# Fitting a helical minibinder to a DUF3562 protein

A tyrosine sits in a loop of the target, able to offer both an aromatic face and a hydrogen bond. Beside it lie helical surfaces that mix hydrophobic and charged side chains. The target is a DUF3562 domain-containing protein from Burkholderiaceae, possibly just one domain of it, and the binder is an 84-residue minibinder that meets it mainly with its first and third helices.

Target sequence: MWHQGHDERIARLAEELGLPVETVKDAYLDALRDLGAGARIQNYLHVFVVKRVIALLRDKNRPTG

Starting binder: SSLLGELVREGLRALEEEAREEFDPEEEENRELFRMIDRVRRDVDRFLRRVRRGGAASEEDIQEYLDIADGMEKALEELARLLQ

Every structure and outcome here comes from computation, and none from experiment. Each variant is built on and compared with the current lead, the best design so far. Edits are always in the binder, and residues belong to the binder unless marked as the target's.

## The N-terminus and the third helix

What does L3V/E6Q/E73R do to the starting design? It is predicted to weaken binding. Leu3 had rested against the target's Arg9, Arg12 and Leu13, while Glu6 and Glu73 formed salt bridges with the target's Arg12 and Lys51. The variant cannot be placed reliably. Removing both acids from these basic partners is a plausible cause, though the shorter valine may contribute.

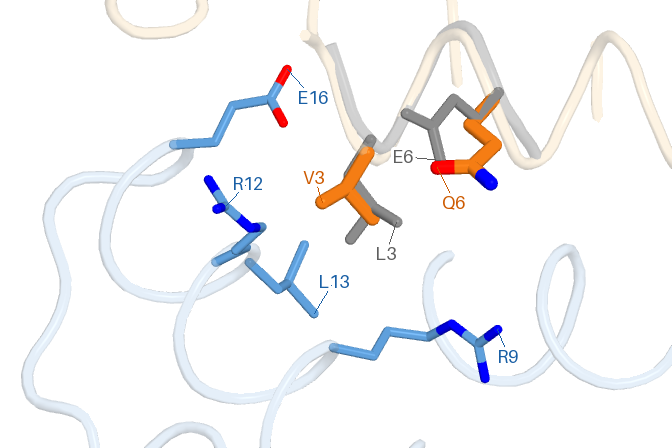
L3V and E6Q near the target's Arg9, Arg12, Leu13 and Glu16, with old side chains gray, new ones orange and target residues blue. Each close-up shows one of several predicted models, with close polar atoms joined by dashes; the discussion ignores those that don't recur across predictions.

How about A69G, midway along the third helix? The score is about level, and the lead stays. Ala69 had leaned on the target's Lys51. Glycine only grazes the target's Phe48 and Lys51, and Tyr65 loses its packing against the target's Val47, so these contacts appear to have some slack.

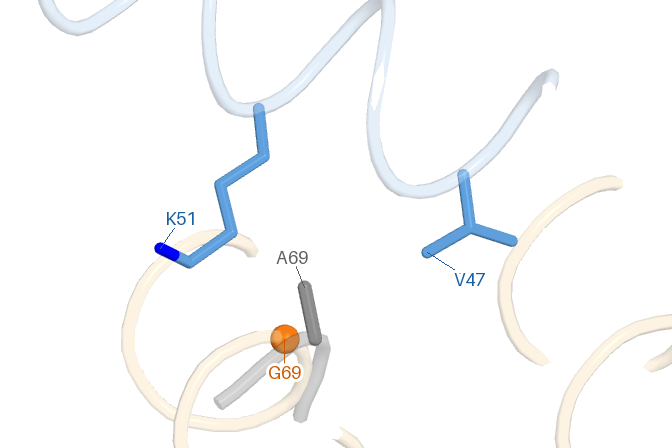
A69G beside the target's Val47 and Lys51.

And A14T/Y65R/L79M? The modelled interface deteriorates sharply, leaving no dependable binding position. Ala14 had fitted against the target's Asn43 and Tyr44, and Leu79 had no lasting contact. Tyr65 had covered the target's Val47, Val50 and Ile54 while hydrogen bonding to that valine 47 backbone. A charged arginine seems ill suited to such a hydrophobic patch, but this variant cannot separate the edits.

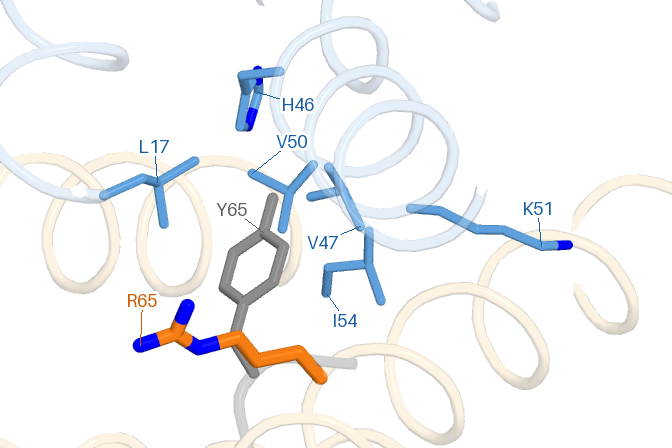
Y65R among the target's Val47, Val50, Lys51 and Ile54.

Where does L3Y/E6Q/I62D/L79W land? It scores below the lead. Besides enlarging positions 3 and 79 and neutralizing Glu6, it puts an acid where Ile62 had touched the target's Leu17 and Ile54. Burying a carboxylate is generally costly, but with the complex poorly defined, that is only one candidate explanation.

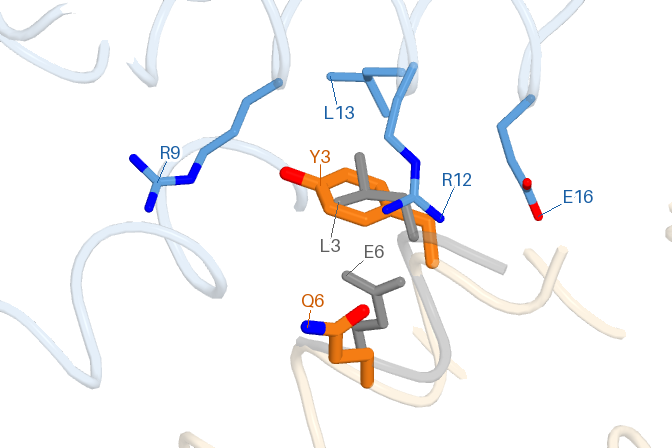
L3Y and E6Q near the target's Arg9, Arg12, Leu13 and Glu16.

What follows from S2V/E6K/L79F/L83M? Predicted binding weakens, and the binder's placement becomes uncertain. Valine lacks the hydroxyl with which Ser2 could hydrogen bond to the target's Glu16, and lysine reverses the charge that had faced the target's Arg12. The other edits fall where contact was faint or absent, so suspicion rests more on the N-terminal pair.

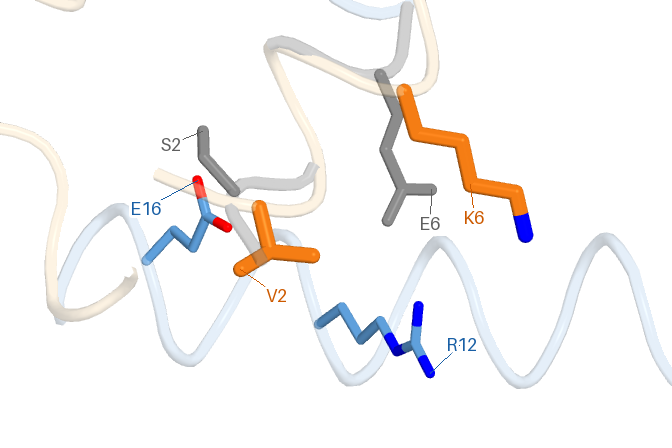
S2V and E6K beside the target's Arg12 and Glu16.

## The two ends of the interface

What happens with L76N alone? The modelled interface improves, and this variant becomes the current lead. Leu76 had lain against the target's Tyr44 and Phe48, whereas asparagine keeps only the tyrosine contact. A small amide could suit a spot beside a polar ring, but the contacts do not explain the gain.

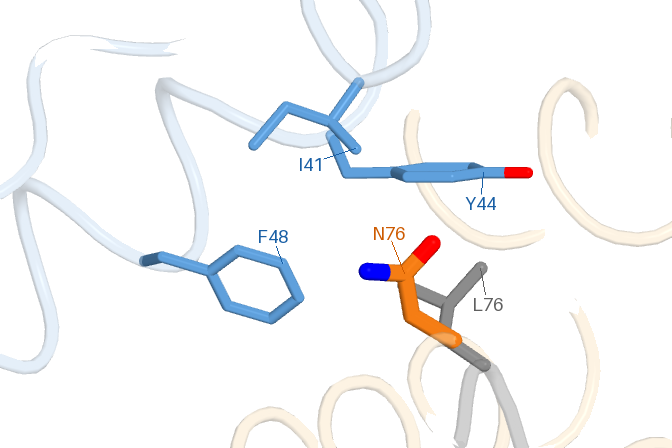
L76N with the target's Ile41, Tyr44 and Phe48.

How does L3R/E6R/I62F compare? It scores below the new lead. Arg3 gives up leucine's packing for a hydrogen bond to the backbone of the target's Leu17, and Arg6 pairs with the target's Glu16 instead of its Arg12. Phe62 keeps the target's Ile54 but loses its Leu17. The new polar links apparently fail to repay the lost packing and several hydrogen bonds lost elsewhere.

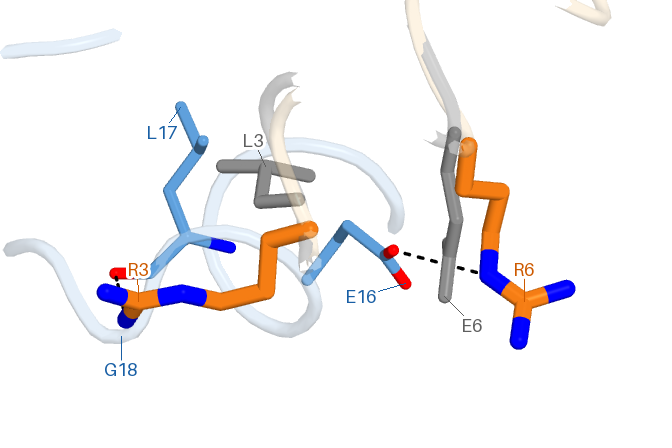
L3R and E6R near the target's Glu16, Leu17 and Gly18, with the old binder laid onto the new pose.

What of L15V/E59M/A69S? These edits are predicted to weaken binding. Val15 still reaches the target's Tyr44, and Ser69 still meets its Lys51. However, Met59 abandons the salt bridge to the target's Arg58, and Tyr65 slips off the target's Val47. Small losses may be adding up, with no clear culprit.

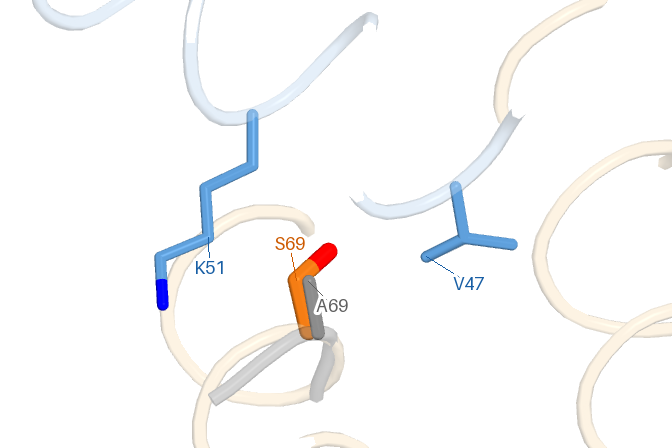
A69S beside the target's Val47 and Lys51.

## The tyrosine loop and the helix beyond it

What does E18F do on its own? The variant scores far below the lead. Glu18 had formed a salt bridge with the target's Arg40 and a hydrogen bond with its Tyr44. Phenylalanine can make neither, and in this setting it finds no stable contact in exchange, which probably explains the drop.

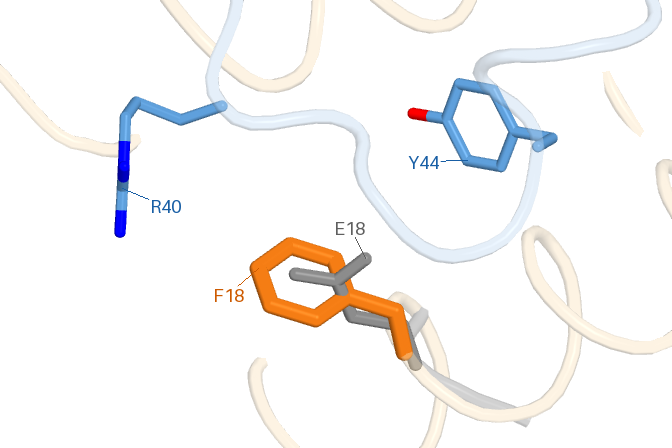
E18F near the target's Arg40 and Tyr44.

And A14G, one turn back along the same helix? Predicted binding is essentially unchanged, so the edit is not kept. Alanine's methyl group had nestled against the target's Asn43 and Tyr44, which glycine merely brushes. That methyl seems to contribute little.

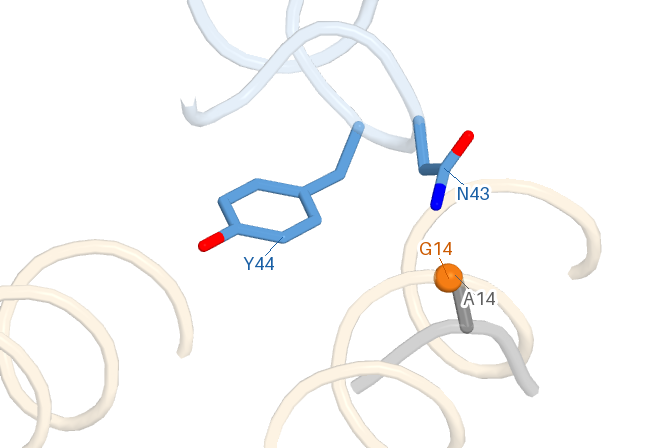
A14G beside the target's Asn43 and Tyr44.

How does E59Q fare? It scores about the same as the lead, which stays in place. The salt bridge to the target's Arg58 fades to a glancing contact, while Leu4 gains packing against the target's Glu16. Ion pairs at the edge of an interface compete with water, which may be why this one looks dispensable.

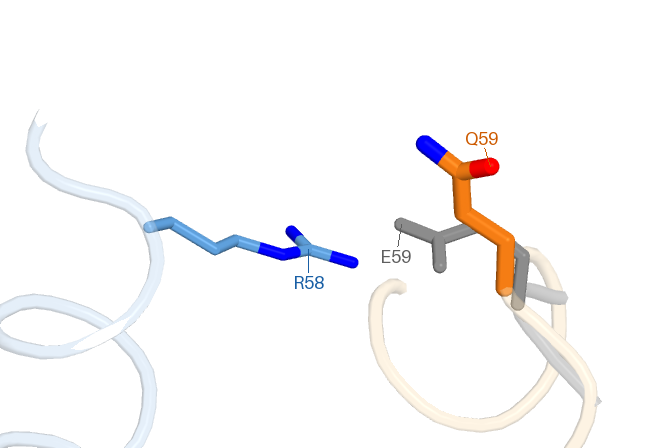
E59Q beside the target's Arg58.

What comes of L15R/M72F/E73M? The modelled interface deteriorates badly, and no trustworthy complex emerges. Leu15 had touched the target's Tyr44, Met72 had lain across its Val47 and Phe48, and Glu73 had combined contact with its Phe48 and a salt bridge to its Lys51. Added charge, a rigid ring or the missing acid could each be responsible.

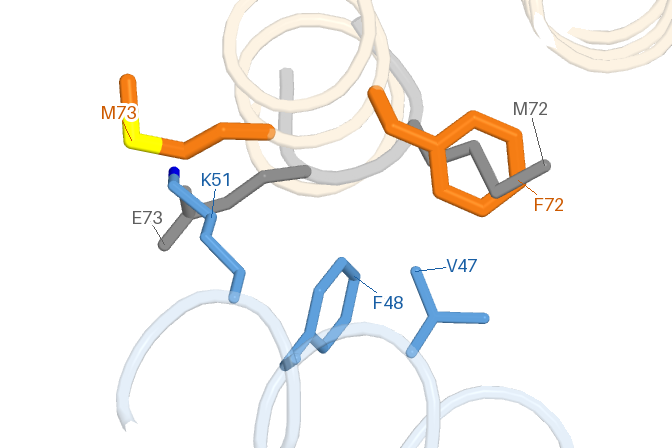
M72F and E73M near the target's Val47, Phe48 and Lys51, with the variant laid onto the earlier design's pose.

## Along the first helix

What should we expect from L4W/A14G/E18F? It is predicted to strengthen binding, and it takes over as the current lead. Leu4 had offered only a backbone hydrogen bond to the target's Glu16. Trp4 spreads over the target's Leu13, Glu16 and Ile54 and also hydrogen bonds to that glutamate. Gly14 again makes scant contact, but Phe18 now rests on the target's Tyr44.

Since A14G alone was neutral and E18F alone was very costly, the broad indole is the likeliest source of the gain. L4W is never tested alone, however, and the edits may cooperate. An edit's effect can depend on its company.

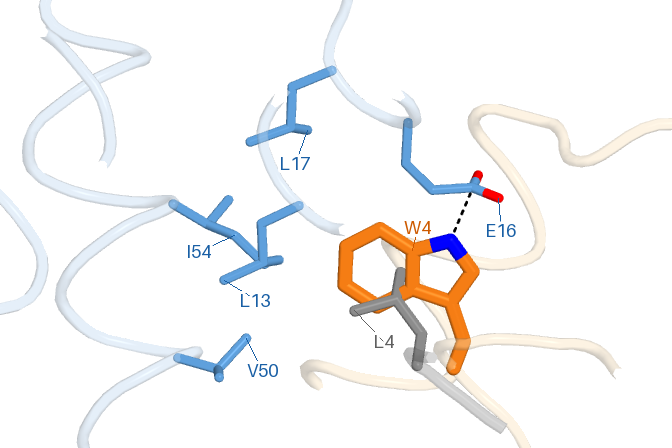
L4W among the target's Leu13, Glu16, Leu17, Val50 and Ile54.

Now, what about L3Q/E6L/E10A/F18L? It falls far below the lead. Gln3 keeps the target's Glu16 but leaves its Arg12 and Leu13. The salt bridges from Glu6 and Glu10 to the target's Arg12 and Arg9 disappear, although Leu18 does touch the target's Arg40 and Tyr44. Trp4 also loses the target's Leu13 and its hydrogen bond, suggesting that it relies on neighboring residues to hold it in position.

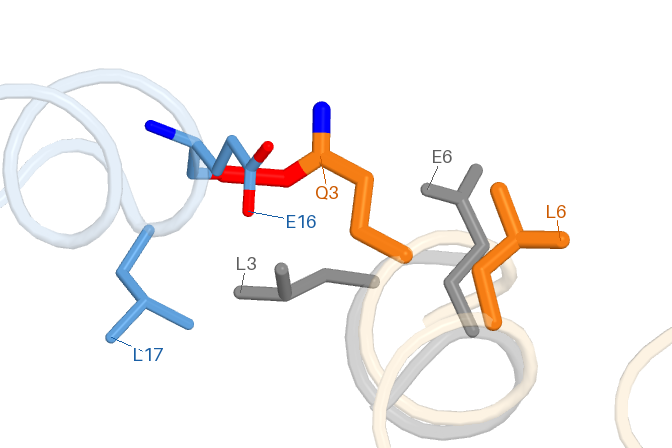
L3Q and E6L near the target's Glu16 and Leu17, with the old binder laid onto the new pose.

Which way does E10K/L15M/A56M/D61E go? The variant scores above the lead and replaces it. Lys10 trades a salt bridge with the target's Arg9 for a like charge nearby, but lies against the target's His46. Met15 keeps the contact with the target's Tyr44, and positions 56 and 61 remain without steady partners. Phe18 moves from that tyrosine to the target's Ile41, which Leu79 now reaches too, and Glu73 adds packing against the target's Lys51. The extra packing may outweigh the repulsion, though no single edit can be credited.

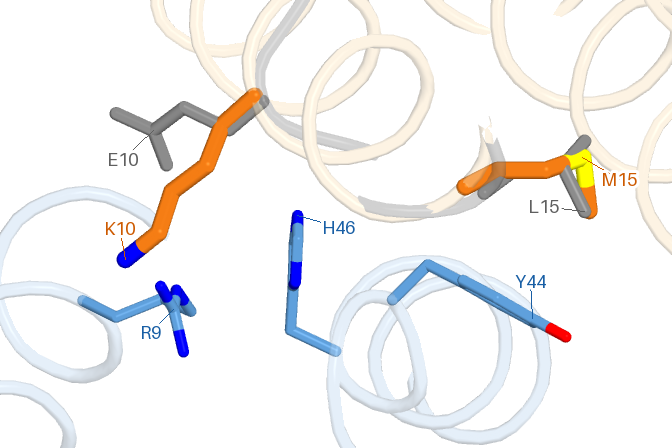
E10K and L15M with the target's Arg9, Tyr44 and His46.

## The patch around the target's Val50 and Ile54

What is the effect of S2R/Q63I/Y65N/N76T? Predicted binding weakens greatly, and the binder has no well-defined position. Ser2 and Gln63 were contributing little direct contact. Asn76, by contrast, now hydrogen bonds to the target's Tyr44 in the lead and touches its Phe48. Threonine may disturb that arrangement, and an asparagine at 65 is probably too small and polar to replace the tyrosine ring.

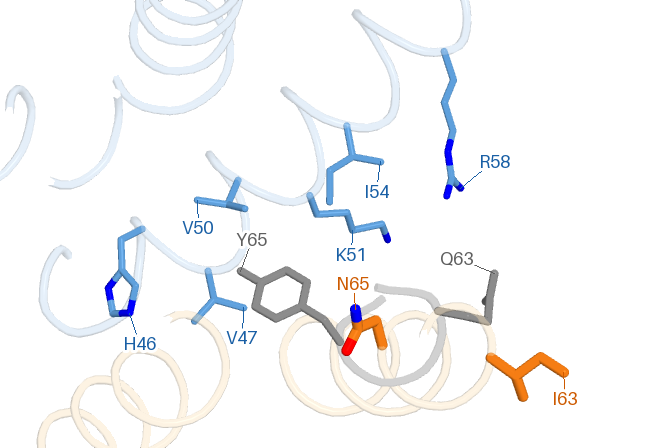
Y65N and Q63I near the target's Val47, Val50, Ile54 and Arg58, with the variant laid onto the earlier design's pose.

What does Y65R do by itself? The modelled interface deteriorates steeply, again without a reliable placement. This time the edit is isolated. Tyrosine's ring covers the target's Val47, Val50 and Ile54 while the residue also makes a backbone hydrogen bond there. Neither arginine nor asparagine offers that aromatic surface, an explanation that fits every variant at this position.

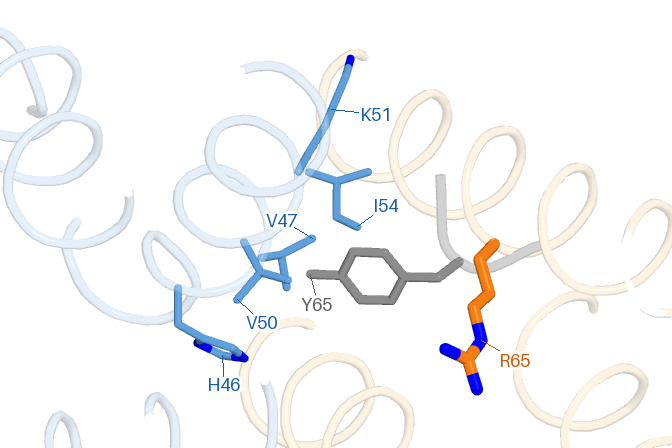
Y65R among the target's His46, Val47, Val50, Lys51 and Ile54, with the variant laid onto the earlier design's pose.

How does W4L/G14A/F18Q/N76R turn out? It scores far below the lead. Trp4 had covered the target's Leu13, Glu16, Leu17 and Ile54, whereas leucine retains just a backbone hydrogen bond to the glutamate. Leu7 also loses the target's Arg9 and His46. Ala14 regains its loop contacts, Gln18 swaps the target's Ile41 for a hydrogen bond to its Tyr44, and Arg76 keeps its packing but no hydrogen bond. Losing the indole is a likely contributor, though it is not isolated.

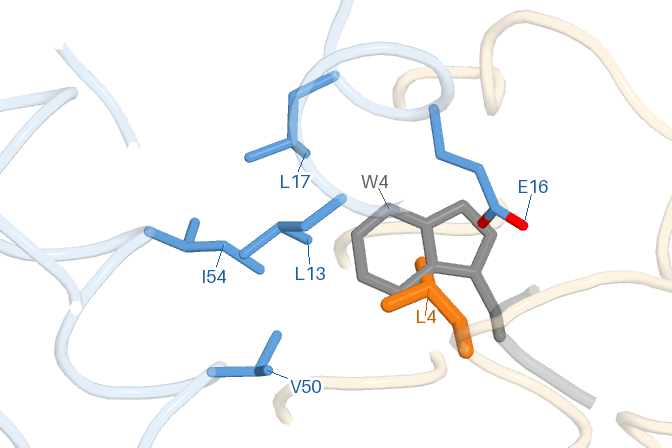
W4L among the target's Leu13, Glu16, Leu17, Val50 and Ile54.

And L3E/W4L/L7E/N76V? Binding is predicted to be much weaker, with no credible arrangement of the complex. Acids replace Leu3, which touched the target's Leu13, and Leu7, which lay against the target's Arg9, His46 and Val50. The indole and the amide at 76 go as well. Stripping so much nonpolar surface from the first helix probably matters, but the blame cannot be divided.

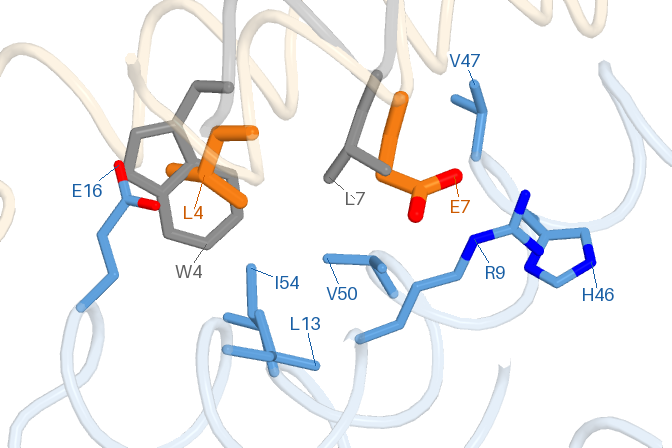
W4L and L7E near the target's Arg9, Leu13, His46, Val50 and Ile54.

## What this target wants from a binder

The best design carries L76N, L4W/A14G/E18F and E10K/L15M/A56M/D61E. It scores far above the start, and its modelled interface is a confident one.

Final binder: SSLWGELVRKGLRGMEEFAREEFDPEEEENRELFRMIDRVRRDVDRFLRRVRRGGMASEEEIQEYLDIADGMEKANEELARLLQ

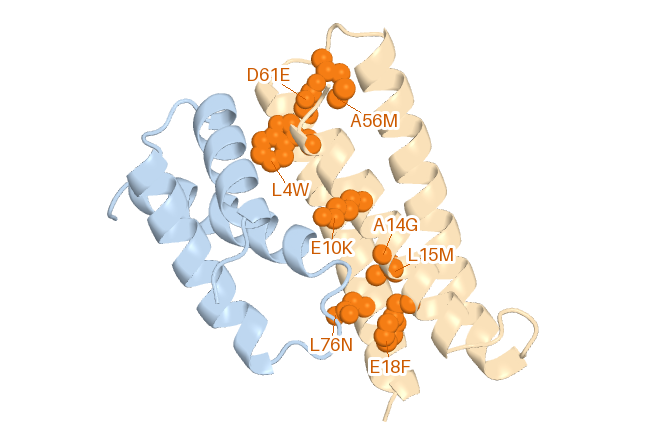
The whole final complex, with the target pale blue, the binder pale orange and side chains that differ from the start as orange spheres.

The predictions favor large aromatics on the target's hydrophobic helical surface: Tyr65 over its Val47, Val50 and Ile54, and Trp4 over its Leu13, Leu17 and Ile54. The evidence is most direct for Tyr65. Around these, the better designs keep nonpolar side chains at 3, 7, 62 and 72, although those positions were changed only in combination.

Near the target's Tyr44, the predictions prefer the small amide of Asn76 to leucine. Met15 meets the same tyrosine, while Phe18 and Leu79 reach the target's Ile41. Phe18 appears useful, or at least tolerated, only alongside other edits.

Acids at 6 and 73, facing the target's Arg12 and Lys51, look worth keeping, since every combination that replaces either scores lower. The charge at 59 and the methyl groups at 14 and 69 seem optional. The predictions argue against placing charged or small polar residues on the hydrophobic patch, shrinking Trp4, or giving up a polar contact without gaining packing in return.